Interviewer: The target is the DUF1292 domain-containing protein from Ligilactobacillus salivarius: MKINFKDEKTEDIYKVGNVIKDECNILYLITTNSDGGYSVIDLSNNQVFGTYKTLEDLIMNIGDEGDKLINVEINEI

The starting nanobody, numbered sequentially along its chain, is: QVKLEESGGGLVQAGGSLRLSCAASGSTFNIYNTGWFRQAPGKEREFVADIVVGNGNTYYADSVKGRFTIYRDNYKNTVYLQMNSLKPEDTAVYYCNAGIQGVRTRYWGQGTQVTVSS

Folding the sequences together gives this model.
């Protein structure tokens, strides 16, 4: 498989408030938590995927070149 | 490392049923979810079903809802895909996969062929 993402910066997309889409179309939300750390929330499965003390630790553990930052909106229906 | 072995594939007539099994071994303690993808010749691999270990939630592709059921063995590290009302378009190699808690690593099985004849 060839991936042509020369202009994407995977490290830059892992920021609080961002929604990340992986190669399997699973959506993750990057958050802070009340204990001063960071969490990755699996929005597709409504579950905490992981918790990290620093954003650097988060990136080291979950960063993947196949991830894409996506723009999302939540609408009241 | 996690090692996954699929079984239960085969040839079946349309309208029939098969049950696939995915047995996980090795360092299985941190498995976050286990699921099934499938790939037909000349097509991209597509999601079929997933079960999350922590809460038991299940998810299905629209194309299989109501016909396929994913469930986990209460005893341990085996996940099943019950496939009912099979159609020729379900013909594919079915791959089990497992995701790991807190990291993006996924492990994949070797695949098992499912062929549905009319």
């Amino acid at each position: 498989m060839k991936i042509n993402f020369k202009d994407e910066k995977t490290e830059d997309i892992y920021k609080v408030g961002n929604v990340i889409k992986d190669e399997c179309n699973i959506l993750y939300l990057i958050t802070t938590n009340s204990d001063g750390g960071y969490s990755v929330i699996d929005l597709s499965n409504n579950q905490v995927f992981g918790t990290y003390k620093t954003l650097e630790d988060l990136i080291m553990n979950i960063g993947d070149e196949g991830d894409k930052l996506i723009n999302v909106e939540i609408n009241e229906i | 490392q996690v090692k996954l072995e699929e079984s239960g594939g085969g040839l079946v007539q349309a309208g029939g049923s098969l049950r696939l099994s995915c047995a996980a071994s090795g360092s299985t303690f941190n498995i976050y979810n286990t699921g099934w993808f499938r790939q037909a010749p000349g097509k991209e691999r597509e999601f079929v079903a997933d079960i999350v270990v922590g809460n038991g939630n299940t998810y299905y592709a629209d194309s299989v809802k109501g016909r396929f059921t994913i469930y986990r063995d209460n005893y341990k590290n085996t996940v099943y895909l019950q496939m009912n009302s099979l159609k020729p378009e379900d013909t594919a190699v079915y791959y089990c996969n497992a995701g790991i808690q807190g990291v993006r690593t996924r492990y994949w099985g070797q695949g098992t062929q499912v062929t549905v004849s009319s």

Designer: All the structures and binding effects here are computed predictions, not measurements.

Interviewer: The first variant puts phenylalanine in place of Tyr32 in CDR1 and tyrosine in place of Arg104 in CDR3. Tyr32 rests on the target's Gln47 and Phe49. Arg104 bonds backbone to backbone with the target's Asn61, touches Ile62 and Asp64, and forms a salt bridge with Asp67. How does binding shift, if at all?

Designer: It is predicted to shift downward, with no reliable placement on the target. Removing a positive charge beside two aspartates may contribute, but so may losing the Tyr32 hydroxyl.

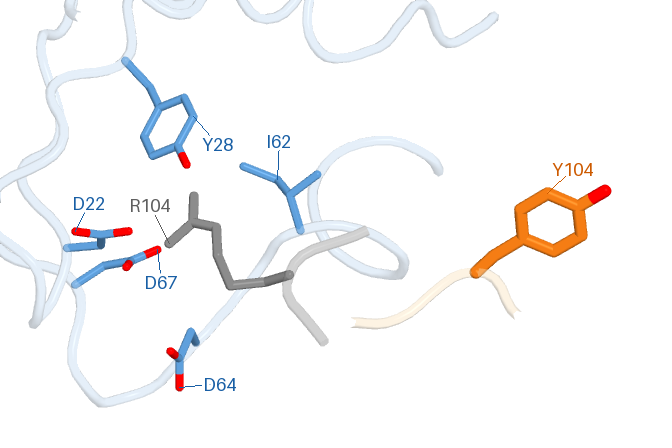
Tyrosine in place of Arg104, overlaid on the earlier pose near the target's Asp64 and Asp67, with the old side chain gray, the new one orange and target residues blue. Here and below, any dashes link polar atoms that lie close in one sampled model; a bond that most other predictions lack is treated as absent in the text.

Interviewer: Is phenylalanine in place of Tyr32 likely to hurt alongside leucine in place of Val103, a CDR3 residue lying against the target's Asn61?

Designer: Yes, predicted binding weakens, and the complex is too uncertain to read. Both replacements are conservative, so the hydroxyl or the shape of the valine may matter.

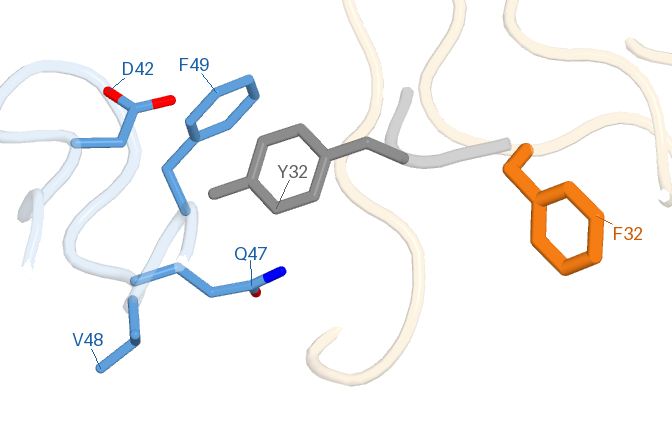
Phenylalanine in place of Tyr32, overlaid on the earlier pose by the target's Gln47 and Phe49.

Interviewer: Tell me what leucine in place of Gly102, with tyrosine in place of Arg104, does to affinity. Gly102's backbone hydrogen-bonds to the target's Tyr52 and to the backbone of its Phe49.

Designer: It lowers predicted affinity, and no dependable pose emerges. Leucine might crowd a close backbone pairing, though the arginine's charge is also gone.

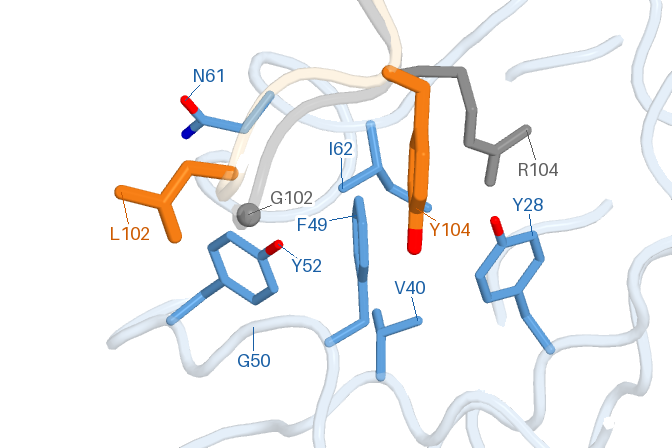
Leucine in place of Gly102 and tyrosine in place of Arg104, overlaid on the earlier pose near the target's Phe49, Tyr52 and Ile62.

Interviewer: Do arginine in place of Gly99 and phenylalanine in place of Val103 reduce affinity? Gly99, in CDR3, has no consistent contact, while Val103 meets the target's Asn61.

Designer: No, predicted affinity seems steady. Arg99 forms a salt bridge with the target's Asp22, hydrogen-bonds to Tyr28 and leans on Phe49, and Phe103 still meets Asn61. However, the binder's Gln101 loses its bond to the target's Phe49 backbone, perhaps offsetting the gains. The starting design remains the running best.

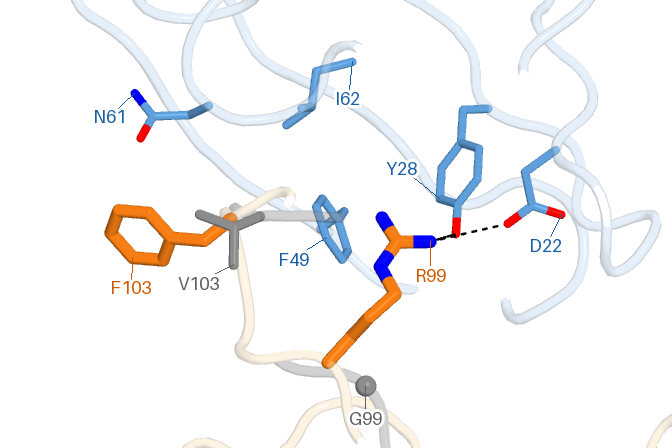
Arginine in place of Gly99 and phenylalanine in place of Val103, with the target's Asp22, Tyr28, Phe49 and Asn61.

Interviewer: How does binding shift with lysine in place of Gln101, which makes that bond to the target's Phe49, and leucine in place of Val103?

Designer: Downward, in the prediction, with no convincing docked arrangement. Lysine may be a poor substitute for the glutamine amide, but the leucine could equally be responsible.

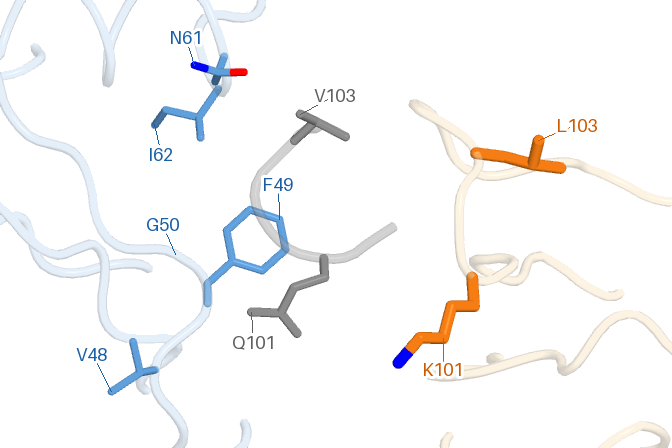
Lysine in place of Gln101 and leucine in place of Val103, overlaid on the earlier pose near the target's Phe49 and Asn61.

Interviewer: Gly54 in CDR2 only grazes the target's Gln47. Is tyrosine in place of Gly54, with leucine in place of Arg104, likely to hurt?

Designer: Yes, the interaction is expected to suffer, and the binder's position is unresolved. Leucine cannot pair with the target's Asp67, and a large ring may strain CDR2.

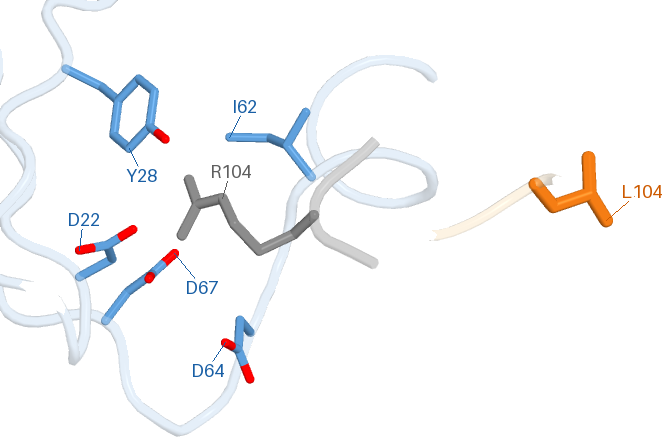
Leucine in place of Arg104, overlaid on the earlier pose near the target's Ile62, Asp64 and Asp67.

Interviewer: Tell me what proline in place of Tyr59 does, together with tyrosine in place of Arg104. Tyr59, in CDR2, hydrogen-bonds to the backbone of the target's Ser44 and lies against Asn45.

Designer: It lowers computed affinity, again without a trustworthy pose. The pair removes side chains that bond to two separate target patches, and proline may also distort the binder's backbone.

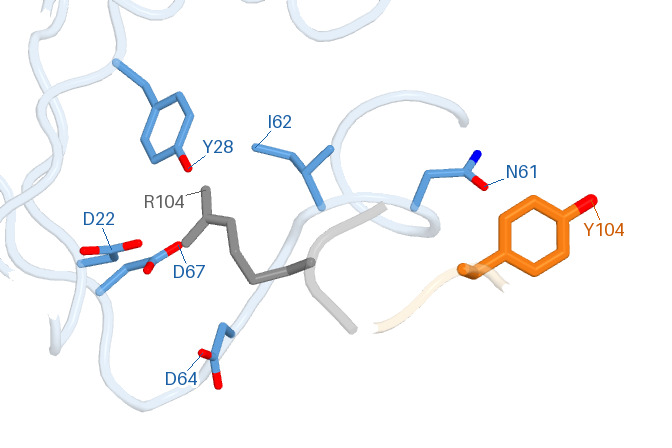
Tyrosine in place of Arg104, overlaid on the earlier pose near the target's Asn61, Ile62 and Asp67.

Interviewer: Do serine in place of Phe29 and asparagine in place of Val52 reduce affinity? Phe29, in CDR1, has no lasting target contact, and Val52, in CDR2, sits against the target's Asn45.

Designer: No, predicted affinity increases, and this becomes the running best. Asn52 keeps that contact and adds a hydrogen bond to the target's Gln47. The binder's Asn57 now bonds to Asn45, its Tyr59 reaches Ile26, and its framework Phe47 meets Cys24. An amide plausibly suits this amide-rich patch, though Ser29, still off the interface, could help indirectly.

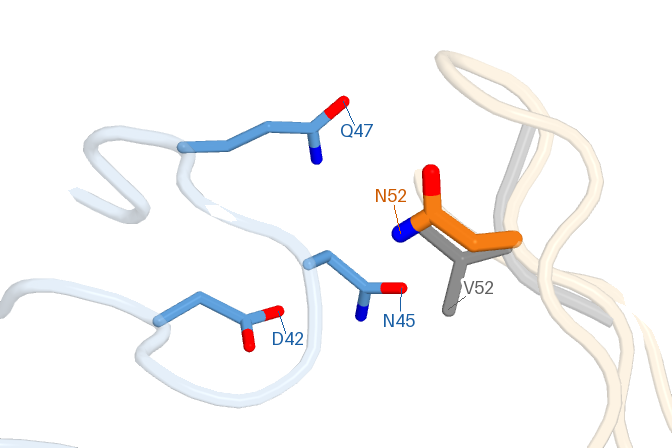
Asparagine in place of Val52 by the target's Asn45 and Gln47, with the old binder overlaid on the new pose.

Interviewer: In this running best, Tyr32 hydrogen-bonds to the target's Asp42 and Gln47 and touches Phe49. Tyr59 bonds to the target's Ser44 and Asn45 and touches Ile26. How does binding shift with phenylalanine in place of Tyr32 and valine in place of Tyr59?

Designer: Predicted binding shifts sharply downward, leaving no credible pose. Neither new side chain can hydrogen-bond, which probably matters on this polar surface.

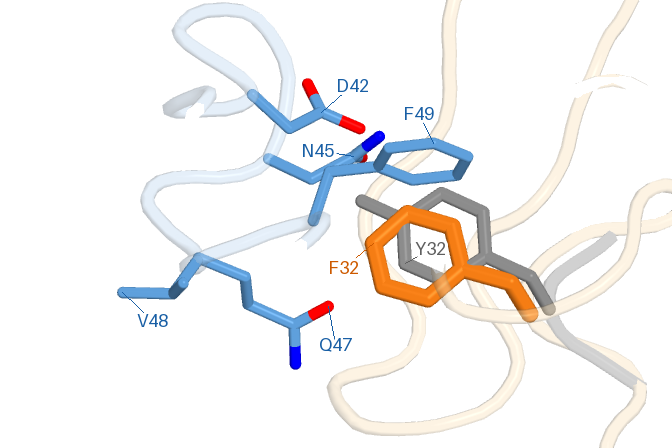
Phenylalanine in place of Tyr32, with the target's Asp42, Gln47 and Phe49.

Interviewer: Is isoleucine in place of Thr28, a CDR1 residue with no regular contact, likely to hurt alongside valine in place of Asn52, which bonds to the target's Gln47?

Designer: Yes, predicted binding falls. Ile28 stays off the interface. Val52 touches the target's Asn45 but cannot bond to Gln47, and the binder's Tyr59 loses Ile26. That undoes part of the earlier gain, suggesting the amide matters.

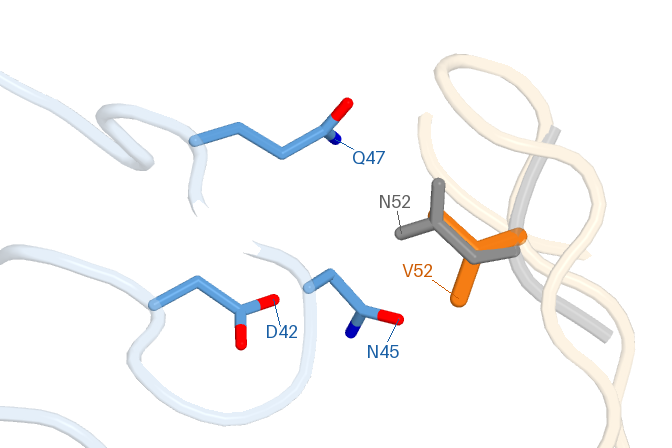
Valine in place of Asn52, with the target's Asp42, Asn45 and Gln47.

Interviewer: Tell me what isoleucine in place of Thr28 does with methionine in place of Gly99. Neither original residue holds a contact with the target.

Designer: It raises predicted affinity, so both carry forward in the running best. Ile28 still makes no stable contact, and Met99 just brushes the target's Tyr28. So little contact doesn't explain the gain.

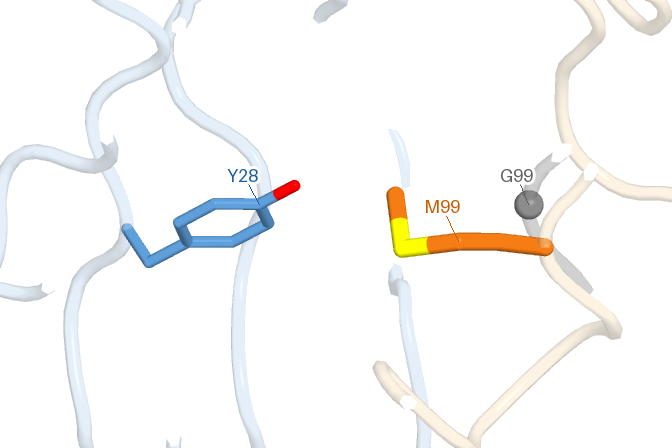
Methionine in place of Gly99, with the target's Tyr28.

Interviewer: Do serine in place of Asn33 and leucine in place of Ile100 reduce affinity? Asn33, in CDR1, has no persistent contact, and Ile100, in CDR3, skims the target's Phe49.

Designer: No, computed affinity rises, and both join the running best. Ser33 makes no consistent contact and Leu100 only skims Phe49. The contacts offer no explanation, though the loops may settle differently.

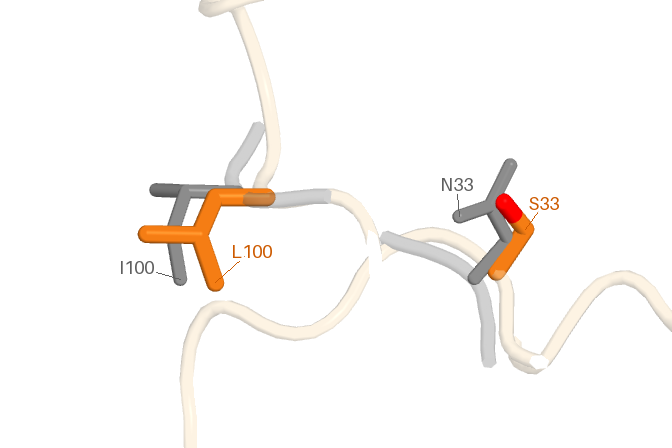
Serine in place of Asn33 and leucine in place of Ile100, with no target residue close enough to draw.

Interviewer: How does binding shift with leucine in place of Tyr32 and serine in place of Arg104? Tyr32 still bonds to the target's Asp42 and Gln47. Arg104 now lies along the target's Tyr28, Phe49 and Ile62 and forms salt bridges with both Asp64 and Asp67.

Designer: It is predicted to drop steeply. Leu32 keeps only the contact with Phe49. Ser104 bonds to the target's backbone at Asn61, Ile62 and Gly63 and still touches Ile62, but loses the salt bridges and aromatic neighbors. Backbone bonds apparently cannot make up for the combined losses.

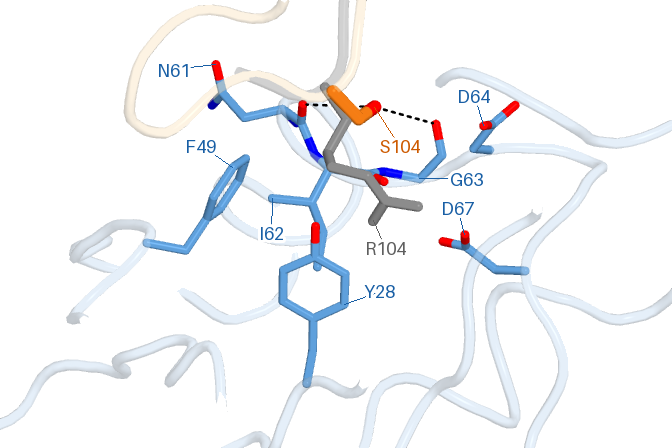
Serine in place of Arg104, with the target's Ile62, Gly63, Asp64 and Asp67.

Interviewer: Is leucine in place of Gly54, with serine in place of Tyr59, likely to hurt? The glycine grazes the target's Gln47, and the tyrosine spans Ile26, Ser44 and Asn45.

Designer: Yes, severely, according to the prediction. Leu54 rests on Gln47 and Ser59 bonds to the target's Cys24 backbone, but the tyrosine's contacts vanish, as does a bond from the binder's Asn55 to Asn45. Serine is probably too short to span that patch.

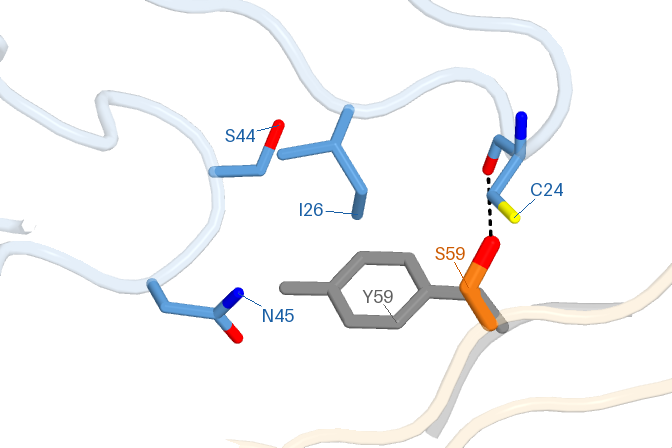
Serine in place of Tyr59, with the target's Cys24, Ile26, Ser44 and Asn45.

Interviewer: At the same positions, tell me what aspartate in place of Gly54 and aspartate in place of Tyr59 do.

Designer: They greatly lower predicted affinity. Asp54 hardly reaches the target's Gln47, and Asp59 only brushes Cys24 and Ile26. The binder's Asn55 and Asn57 lose bonds to Asn45, and its framework Phe37 loses the target's Glu23. Besides removing the ring, this adds negative charge against an acidic target, which may repel it.

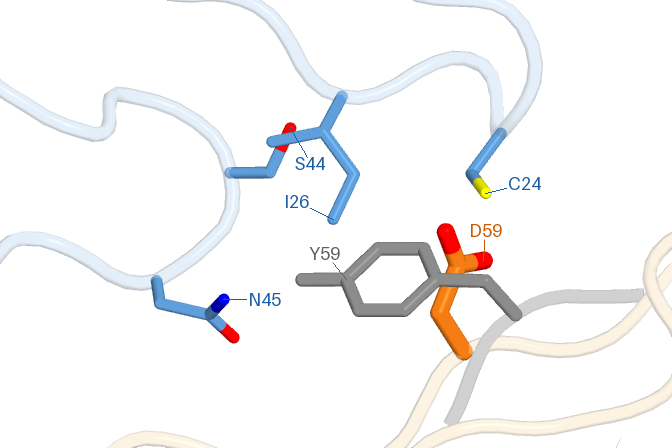
Aspartate in place of Tyr59, with the target's Cys24, Ile26, Ser44 and Asn45.

Interviewer: Do arginine in place of Gly54 and leucine in place of Arg106 reduce affinity? Arg106, in CDR3, lightly touches the target's Asp22, Glu23 and Cys24.

Designer: Yes, predicted affinity decreases. Arg54 lies against the target's Gln47, but Leu106 holds no contact, and the binder's Phe37 loses Cys24. Arg106 may offer useful attraction to the acidic residues, or CDR2 may need glycine's flexibility.

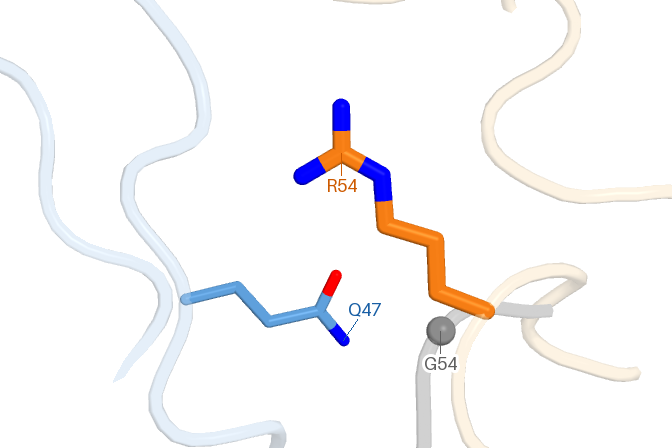
Arginine in place of Gly54, with the target's Gln47.

Interviewer: How does binding shift with valine in place of Asn52 and phenylalanine in place of Met99? Asn52 bonds to the target's Gln47, and Met99 now rests on its Phe49.

Designer: Far downward, as modelled. Val52 keeps only the target's Asn45, and Phe99 finds no stable contact. Beyond the lost hydrogen bond, a rigid ring may fit less well at 99 than methionine or arginine, whose flexible chains can both reach Phe49.

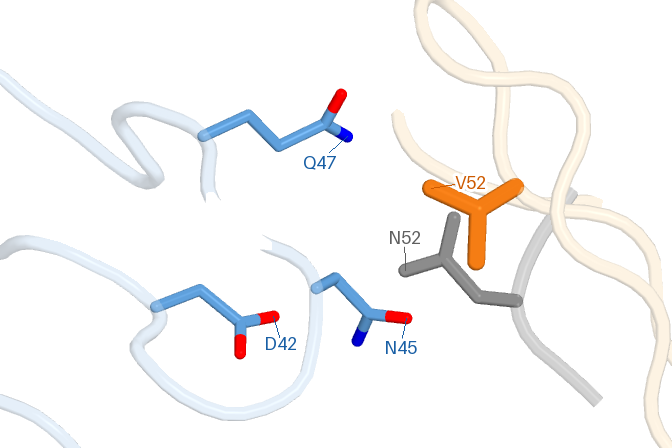
Valine in place of Asn52, with the target's Asp42, Asn45 and Gln47.

Interviewer: Are valine in place of Leu100 and valine in place of Gly102 likely to hurt? Leu100 skims the target's Phe49, while Gly102's backbone bonds to the target's Phe49 and Tyr52.

Designer: Yes, predicted binding weakens. Val100 still skims Phe49, and Val102 keeps both bonds and presses against Tyr52. The binder's Val103 gains contact with Asn61, but its Met99 leaves Phe49. Branched side chains may reshape CDR3, although the contacts alone don't clearly account for the decline.

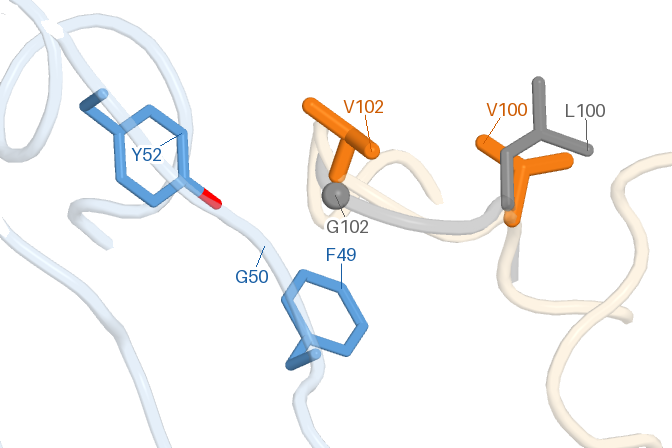
Valine in place of both Leu100 and Gly102, with the target's Phe49, Gly50 and Tyr52.

Interviewer: Tell me what phenylalanine in place of Tyr32 and tyrosine in place of Asn52 do. Both original residues bond to the target's Gln47, and Tyr32 also bonds to its Asp42.

Designer: They lower predicted affinity substantially. Phe32 still lies against Asp42, Gln47 and Phe49, and the binder's new Tyr52 touches Asn45, but neither hydrogen-bonds. The binder's Asn55 also loses a bond to Asn45, and its Phe37 loses Glu23. Packing alone seems insufficient here.

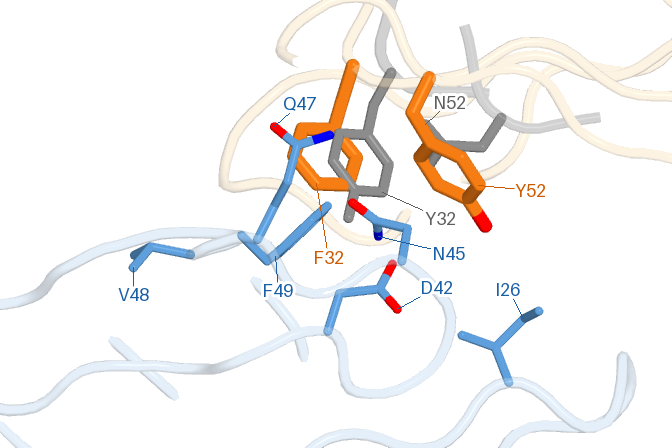
Phenylalanine in place of Tyr32 and tyrosine in place of Asn52, with the target's Asp42, Asn45, Gln47 and Phe49.

Interviewer: Which design is best overall?

Designer: The one carrying Ile28, Ser29, Ser33, Asn52, Met99 and Leu100. It is predicted to bind far better than the start, with moderate confidence in its interface: QVKLEESGGGLVQAGGSLRLSCAASGSISNIYSTGWFRQAPGKEREFVADINVGNGNTYYADSVKGRFTIYRDNYKNTVYLQMNSLKPEDTAVYYCNAMLQGVRTRYWGQGTQVTVSS

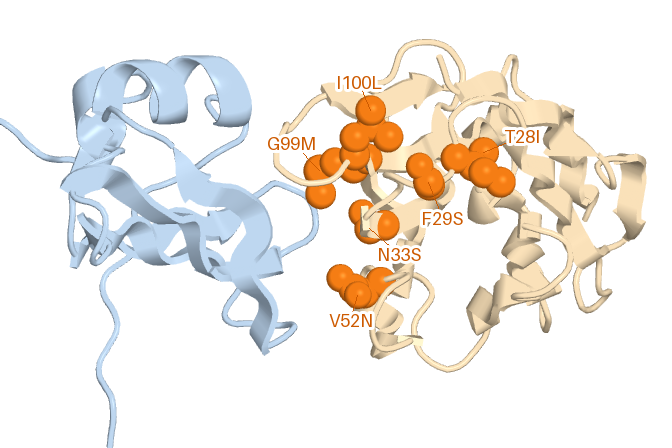
The whole final complex, with the target pale blue, the binder pale orange and the side chains that differ from the start as orange spheres.

Interviewer: What does this target want from a binder?

Designer: The predictions favor hydrogen-bonding side chains around the target's Asp42, Ser44, Asn45 and Gln47. On the binder, that means tyrosines at 32 and 59, supplying both ring and hydroxyl, and asparagine at 52, supported by Asn55 and Asn57.

In CDR3, they favor Gln101 and Gly102 bonding to the target strand around Phe49, flexible methionine at 99, and a long, positive arginine at 104 reaching the target's Asp64 and Asp67. The binder's framework Phe37 and Phe47 cover the target's Cys24.

They argue against removing those hydroxyls, losing positive charge at 104 or 106, making CDR2 acidic, or enlarging the glycines at 54 and 102. Because every replacement comes paired with another, these preferences are inferences, and no single one is isolated.